# Side-chain replacements in a nanobody against YceK

A histidine in a short loop, with helices and strands nearby, marked the site addressed by this nanobody (VHH) on YceK from Lactobacillaceae. Nothing was measured at the bench: all structures and effects on binding were computed.

Target sequence: MDIKQSPVSATDEFKRRIFFALSEPGRYKIVRMLYRVGHEMGCSELNRHVEIDKSTMSYHLRTLREIGLVTTRTQGREKFVQLNVDRINAVLPGLLASL

Starting nanobody: EVQLVESGGGLVQPGGSLRLSCAASGRTFSIAVMAWYRQAPGKGRELVAGINLLGSTKYADSVKGRFTISRDNAKNTLYLQMNSLRPEDTAVYYCAARLEGYSVRYIFAEENMDYWGQGTLVTVSS

The two are predicted to dock like this:
Amino acid sequence: MDIKQSPVSATDEFKRRIFFALSEPGRYKIVRMLYRVGHEMGCSELNRHVEIDKSTMSYHLRTLREIGLVTTRTQGREKFVQLNVDRINAVLPGLLASL
Amino acid sequence: EVQLVESGGGLVQPGGSLRLSCAASGRTFSIAVMAWYRQAPGKGRELVAGINLLGSTKYADSVKGRFTISRDNAKNTLYLQMNSLRPEDTAVYYCAARLEGYSVRYIFAEENMDYWGQGTLVTVSS
Repeated sequence: MDIKQSPVSATDEFKRRIFFALSEPGRYKIVRMLYRVGHEMGCSELNRHVEIDKSTMSYHLRTLREIGLVTTRTQGREKFVQLNVDRINAVLPGLLASL
Repeated sequence: EVQLVESGGGLVQPGGSLRLSCAASGRTFSIAVMAWYRQAPGKGRELVAGINLLGSTKYADSVKGRFTISRDNAKNTLYLQMNSLRPEDTAVYYCAARLEGYSVRYIFAEENMDYWGQGTLVTVSS
């Protein structure tokens, strides 16, 4: 059985996921913040600047990770989040800079 | 293009204070991270202090409690207040900046800095 998805179709799907993620104001602020700082952030620092409670932040970060917009890692009791800038720019050049 | 110009270096006695400034010009709205490095004669360049866009700071252990980094985004200027200076602080001090547009794990790694100033000499001696 040969199941193929064209590169254009997969790219379009990822673009739609980006638009979905950014349509929610909290996720918009998270993505903009991560882009502006240009490095991974601890969730505690991110929470202070986006002013989102921890359960809502955790939900949004899970959504962003599942879509493929961020990666996460855990070190000790702290979770770190990094925006996948190269991946997003590959399909929507200029989008992140416009936020 | 960003240009960085350091000032405020000089000769000071042990226990004294100096304030270094780094004026940024050009496309300064794209600067995400700024830091101070220093290089003593015959030694490698080391991070002194760094500050991100949000004001989070990191200090070398050797300067904690004596040096304070700060950033005035309206003036595009980075500062380093150096108190309780020691002869071991004698070095050329460099301002460095990293632009937005990509993401790094090690925020203050020397290799991740995009622009460097030419340095200002600080000499601490009797």

Numbering ran sequentially along each chain, without an antibody scheme. In the starting model, that histidine, His39, touched both Asn52 in the binder's CDR2 loop and Ile107 in its CDR3 loop. Each candidate was made from the best design so far and compared with it.

1. The predicted outcome of L53V was a loss of binding. Leu53 in CDR2 had rested against the target's Arg36, whereas the valine variant could not be placed reliably. With no trustworthy new contacts, the cause stayed unclear, and the starting design was kept.

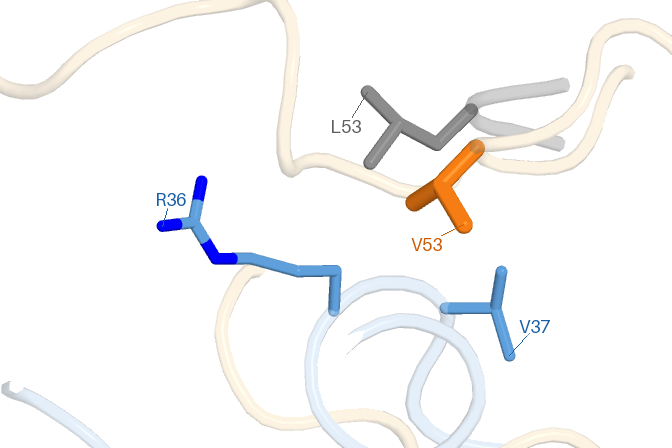
L53V laid onto the earlier design's pose, with the old side chain in gray, the new one in orange and target residues Arg36 and Val37 in blue. In every panel, a dashed line is a polar contact in that particular model; the text counts only contacts that most of the models share.

2. With G101F, the modelled association seemed to deteriorate. Gly101 in CDR3 had only grazed the target's Tyr35, Val85 and Asn89, and phenylalanine gave no dependable complex. The ring may have lacked room, or the loop may have needed glycine's flexibility.

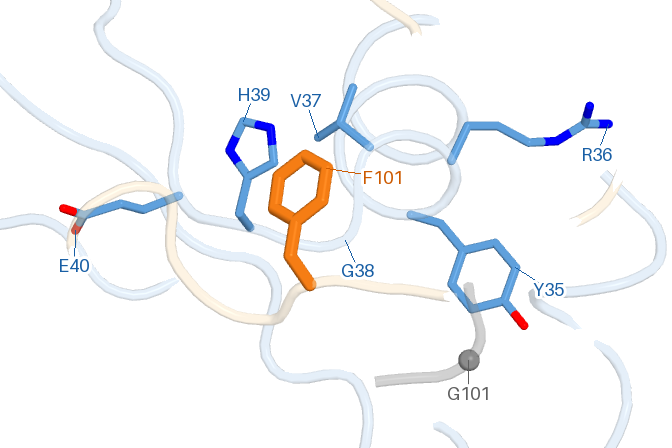
G101F laid onto the earlier pose, beside target residues Tyr35 through Glu40.

3. With S103Q, predicted binding weakened. Ser103 in CDR3 had leaned on the target's Gln82 and hydrogen-bonded to it through both backbone and side chain. Glutamine left the binder's placement uncertain, perhaps because its polar group reached too far for that close pairing.

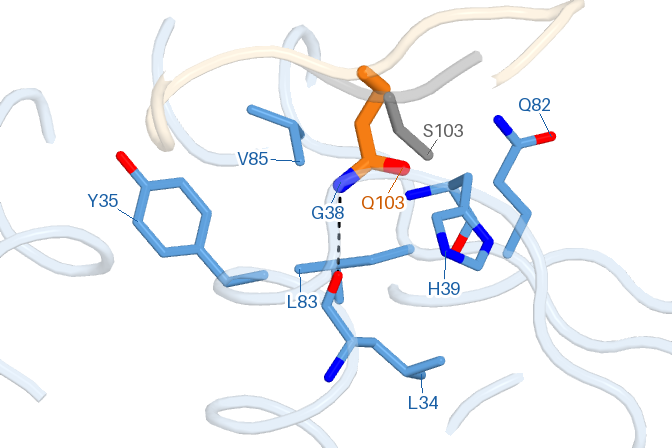
S103Q with target residues including Gln82, Leu83 and Val85.

4. The computed effect of L54T on binding was negative. Leu54 in CDR2 had nestled among the target's Met33, Val37, Met41 and His49, and the threonine variant found no convincing position. A shorter, more polar side chain probably suited this largely hydrophobic patch less well.

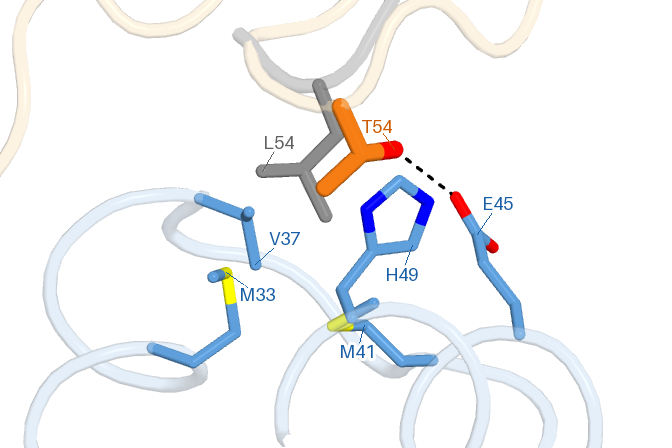
L54T with target residues Met33, Val37, Met41, Glu45 and His49.

5. Carrying S103Y, the binder was predicted to bind less readily. Serine's hydrogen bonds to the target's Gln82 gave way to an unresolved interface. Tyrosine also offered a hydroxyl, but its large ring presumably held that group too far out.

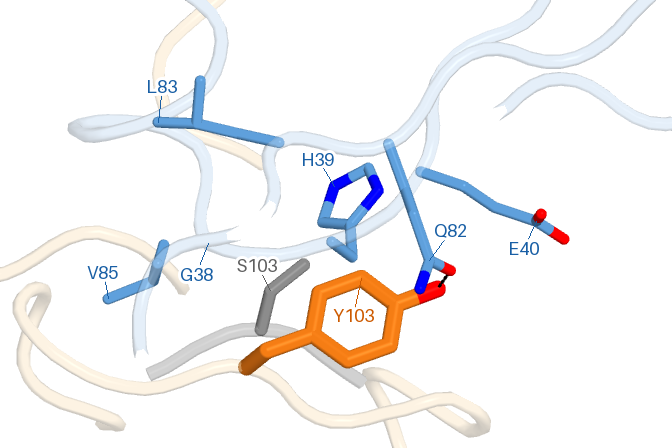
S103Y with target residues including His39, Glu40 and Gln82.

6. The outcome of S103N was a predicted loss of binding. Asparagine was closer in size to the serine that had paired with the target's Gln82, yet it too yielded no reliable arrangement. Even modest extra bulk appeared unwelcome here.

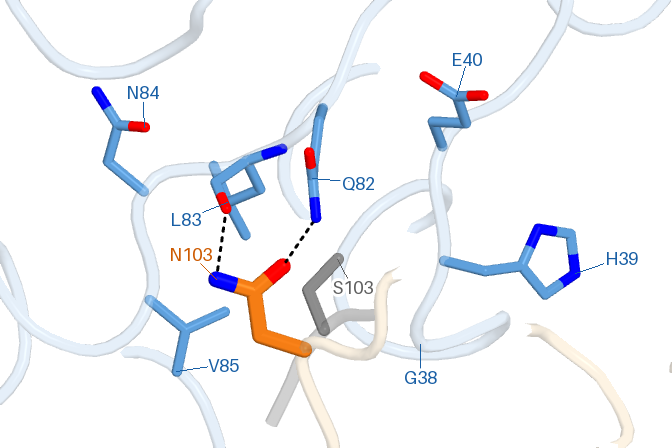
S103N with target residues including Gln82, Leu83 and Asn84.

7. With G101Y, the association seemed to worsen in the model. Glycine's faint contact with the target's Tyr35, Val85 and Asn89 was again exchanged for an uncertain complex. Two aromatic replacements had now lost, suggesting that a lightly contacting position need not be spare room.

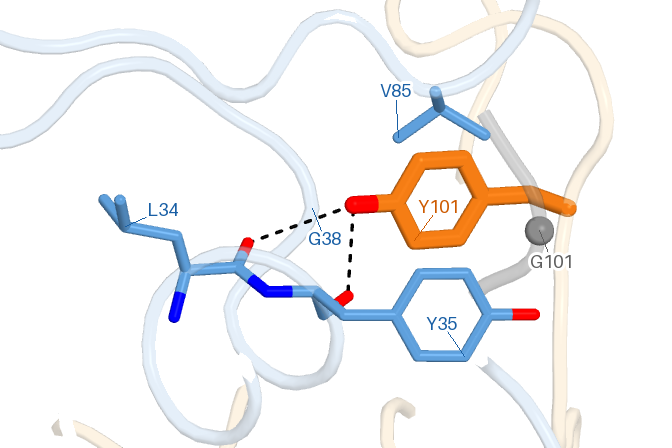
G101Y with target residues Leu34, Tyr35, Gly38 and Val85.

8. With N52A, computed binding weakened. Asn52 in CDR2 had hydrogen-bonded to the target's His39 and Glu45, and the alanine variant had no well-defined placement. A methyl group could not supply such bonds, which likely explained the loss.

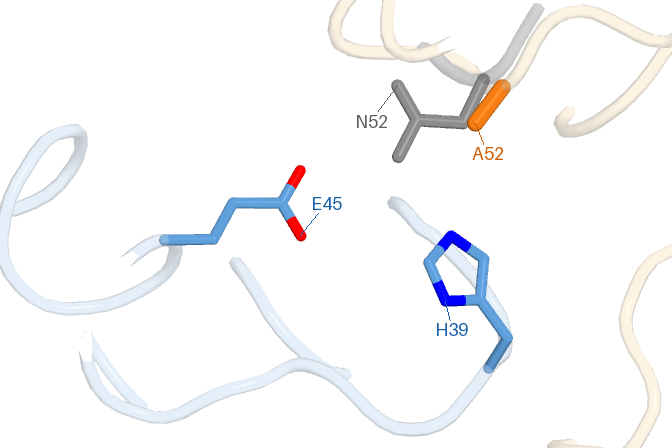
N52A with target residues His39 and Glu45.

9. The predicted effect of V104S on binding was negative. Val104 in CDR3 had formed backbone-to-backbone hydrogen bonds with the target's Gly38 and Glu40, while serine left the complex in doubt. Serine had the same backbone groups, so valine's branched side chain may have helped hold them in an extended shape.

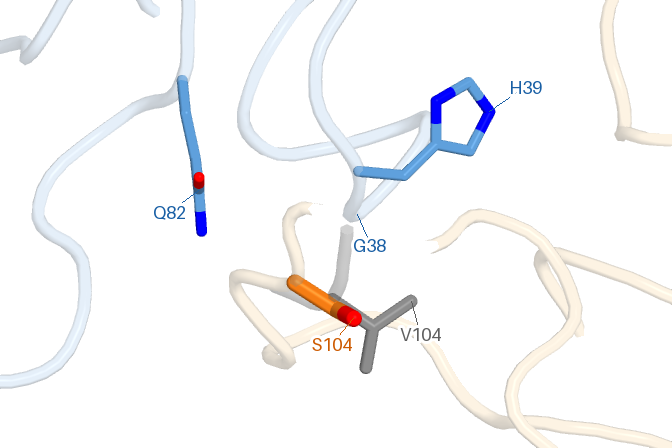
V104S with target residues Gly38, His39 and Gln82.

10. Carrying I107P, the binder was predicted to bind far more readily. Proline in CDR3 lay against the target's His39 just as isoleucine had, so the contacts alone did not explain the gain. Its ring, which restricts backbone rotation, may have steadied the loop in a suitable shape. This candidate became the best design so far.

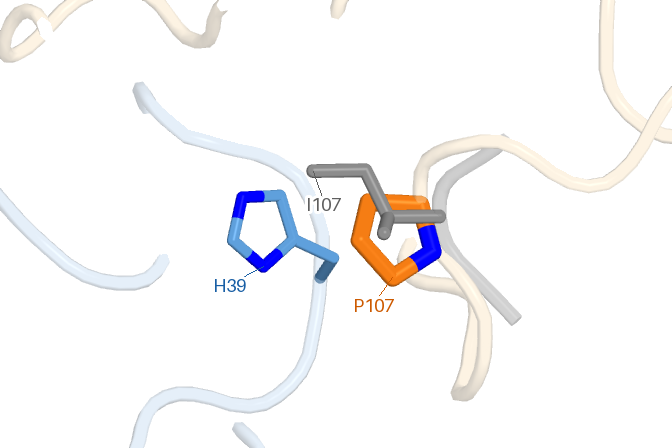
I107P with target residue His39.

11. The modelled outcome of R105K was a loss of binding. Arg105 in CDR3 had touched the target's Glu40 and Arg73, despite sharing the latter's positive charge. Lysine stayed against Arg73 but lost Glu40, apparently keeping the repulsion while giving up a favorable contact. Arginine was retained.

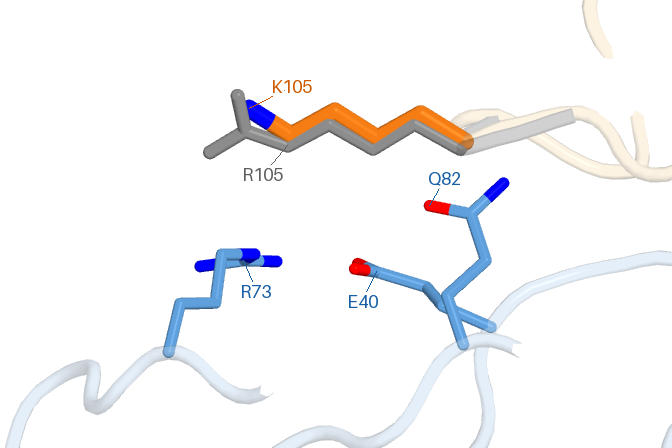
R105K with target residues Glu40, Arg73 and Gln82.

12. With A32Y, the predicted association seemed to deteriorate sharply. Ala32 in CDR1 had just brushed the target's Arg36 and Val37, and the tyrosine variant could not be positioned with confidence. The large ring probably crowded the end of that target helix.

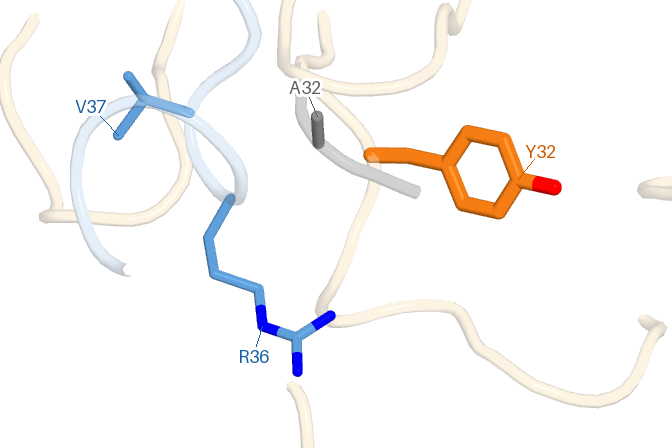
A32Y laid onto the earlier pose, beside target residues Arg36 and Val37.

13. With L54G, predicted binding weakened greatly. Glycine removed the side chain that had covered the target's Met33, Val37, Met41 and His49, and no credible complex emerged. Together with the threonine result, this pointed to a need for hydrophobic bulk.

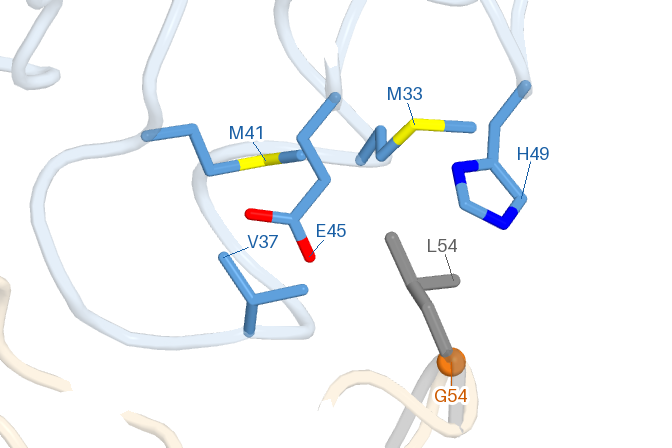
L54G laid onto the earlier pose, beside target residues including Met33, Val37, Met41 and His49.

14. The computed effect of N52G on binding was strongly negative. Where asparagine had bonded to the target's His39 and Glu45, glycine made no lasting contact. Hydrogen bonds also vanished from binder Ser56 to target Glu45, from the backbone of binder Ser103 to target Gln82, and between the backbones of binder Val104 and target Glu40. Asn52 thus appeared to help seat both CDR2 and CDR3.

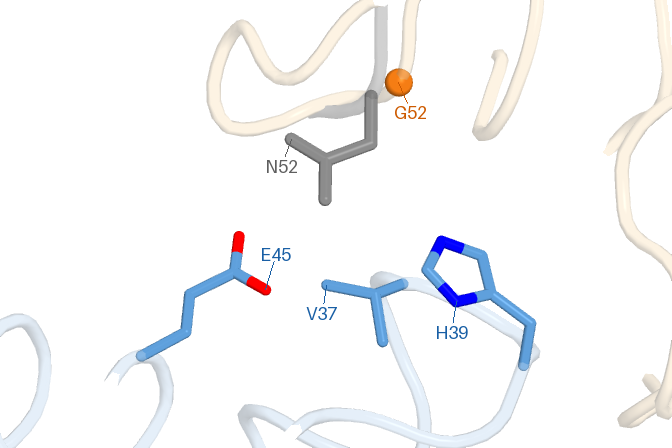
N52G with target residues Val37, His39 and Glu45.

15. Given L53V, now alongside Pro107, the binder was predicted to bind more readily. Valine kept leucine's contact with the target's Arg36 and added Val37, against which the binder's Ala32 also settled. The shorter side chain may have allowed a closer fit. The same replacement had lost in the starting design, so its benefit apparently depended on Pro107. I107P+L53V became the best design so far.

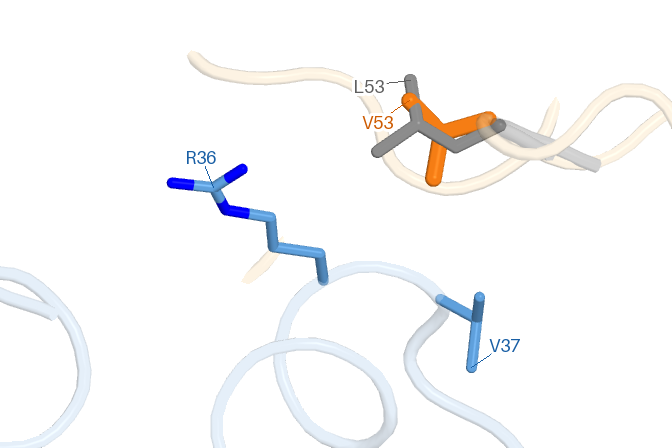
L53V with target residues Arg36 and Val37.

16. The predicted outcome of S103E was a large loss of binding. The binder's Ser103 had still hydrogen-bonded to the target's Gln82, and glutamate left the interface undetermined. Its charge may have hurt near the target's Glu40, but greater size was the feature shared by every replacement tried here.

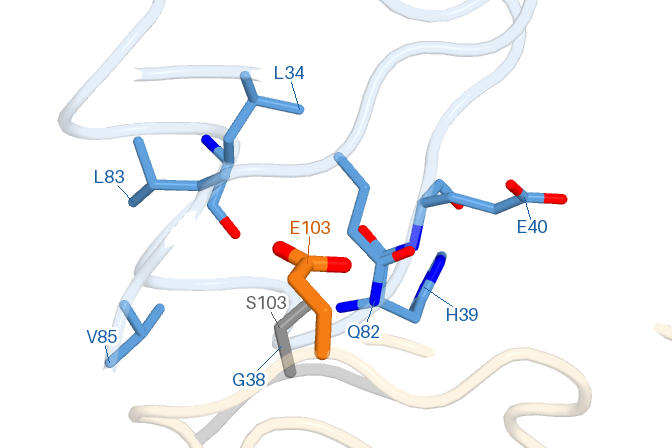
S103E laid onto the earlier pose, beside target residues including Glu40 and Gln82.

17. With R98T, the modelled association seemed to deteriorate severely. Arg98 in CDR3 had hydrogen-bonded to the backbone of the target's Val37 and Gly38, and the threonine variant had no dependable placement. Backbone carbonyls at a helix end generally suit a long, positively charged donor, and threonine probably could not reach them.

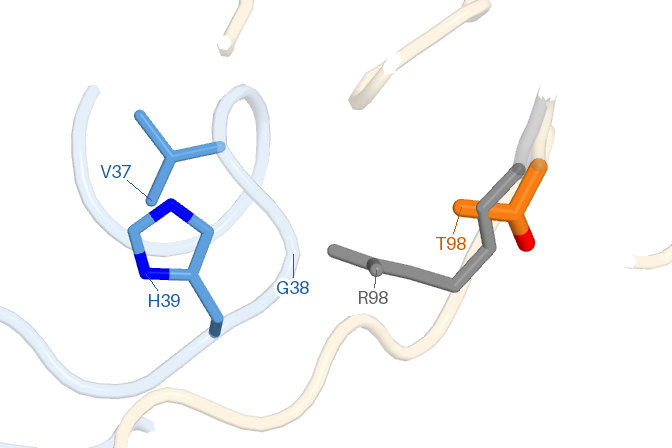
R98T laid onto the earlier pose, beside target residues Val37, Gly38 and His39.

The best design overall was candidate 15, carrying I107P+L53V. It was predicted to bind far better than the start, and its interface was modelled with confidence.

Final nanobody: EVQLVESGGGLVQPGGSLRLSCAASGRTFSIAVMAWYRQAPGKGRELVAGINVLGSTKYADSVKGRFTISRDNAKNTLYLQMNSLRPEDTAVYYCAARLEGYSVRYPFAEENMDYWGQGTLVTVSS

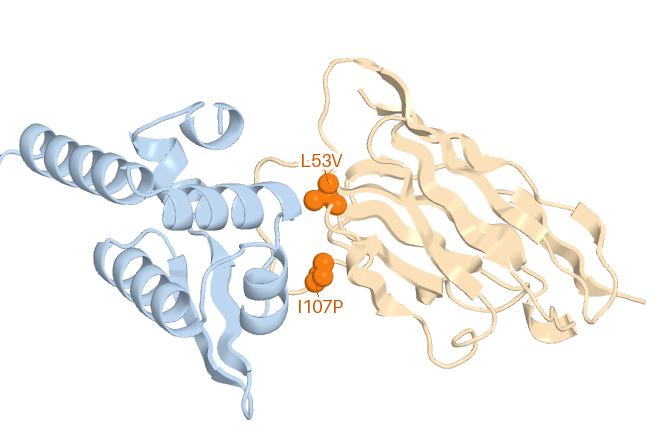
The whole final complex, with the target in pale blue, the binder in pale orange and the side chains changed by I107P+L53V as orange spheres.

The predictions favored a binder that held the target's His39 loop with hydrogen bonds and covered the neighboring hydrophobic patch. In CDR2, that meant a compact amide at Asn52 for the target's His39 and Glu45, a small hydroxyl at Ser56 for Glu45, and hydrophobic bulk at Leu54 for Met33, Val37, Met41 and His49. Against the target's Val37, they favored a small Ala32 in CDR1 and, once Pro107 was present, Val53 in CDR2.

In CDR3, they favored the long donor Arg98 for the target's backbone, a short Ser103 for its Gln82, Val104 along its Gly38 and Glu40, and a rigid Pro107 against its His39. The binder's Arg105, preferred over lysine, formed a salt bridge with target Glu40 in the final model, where binder Glu100 also rested on target Tyr35. The changes to avoid were aromatic rings at binder positions 32 and 101, larger side chains at 103, serine at 104, and trimming the side chains at 52, 54 or 98.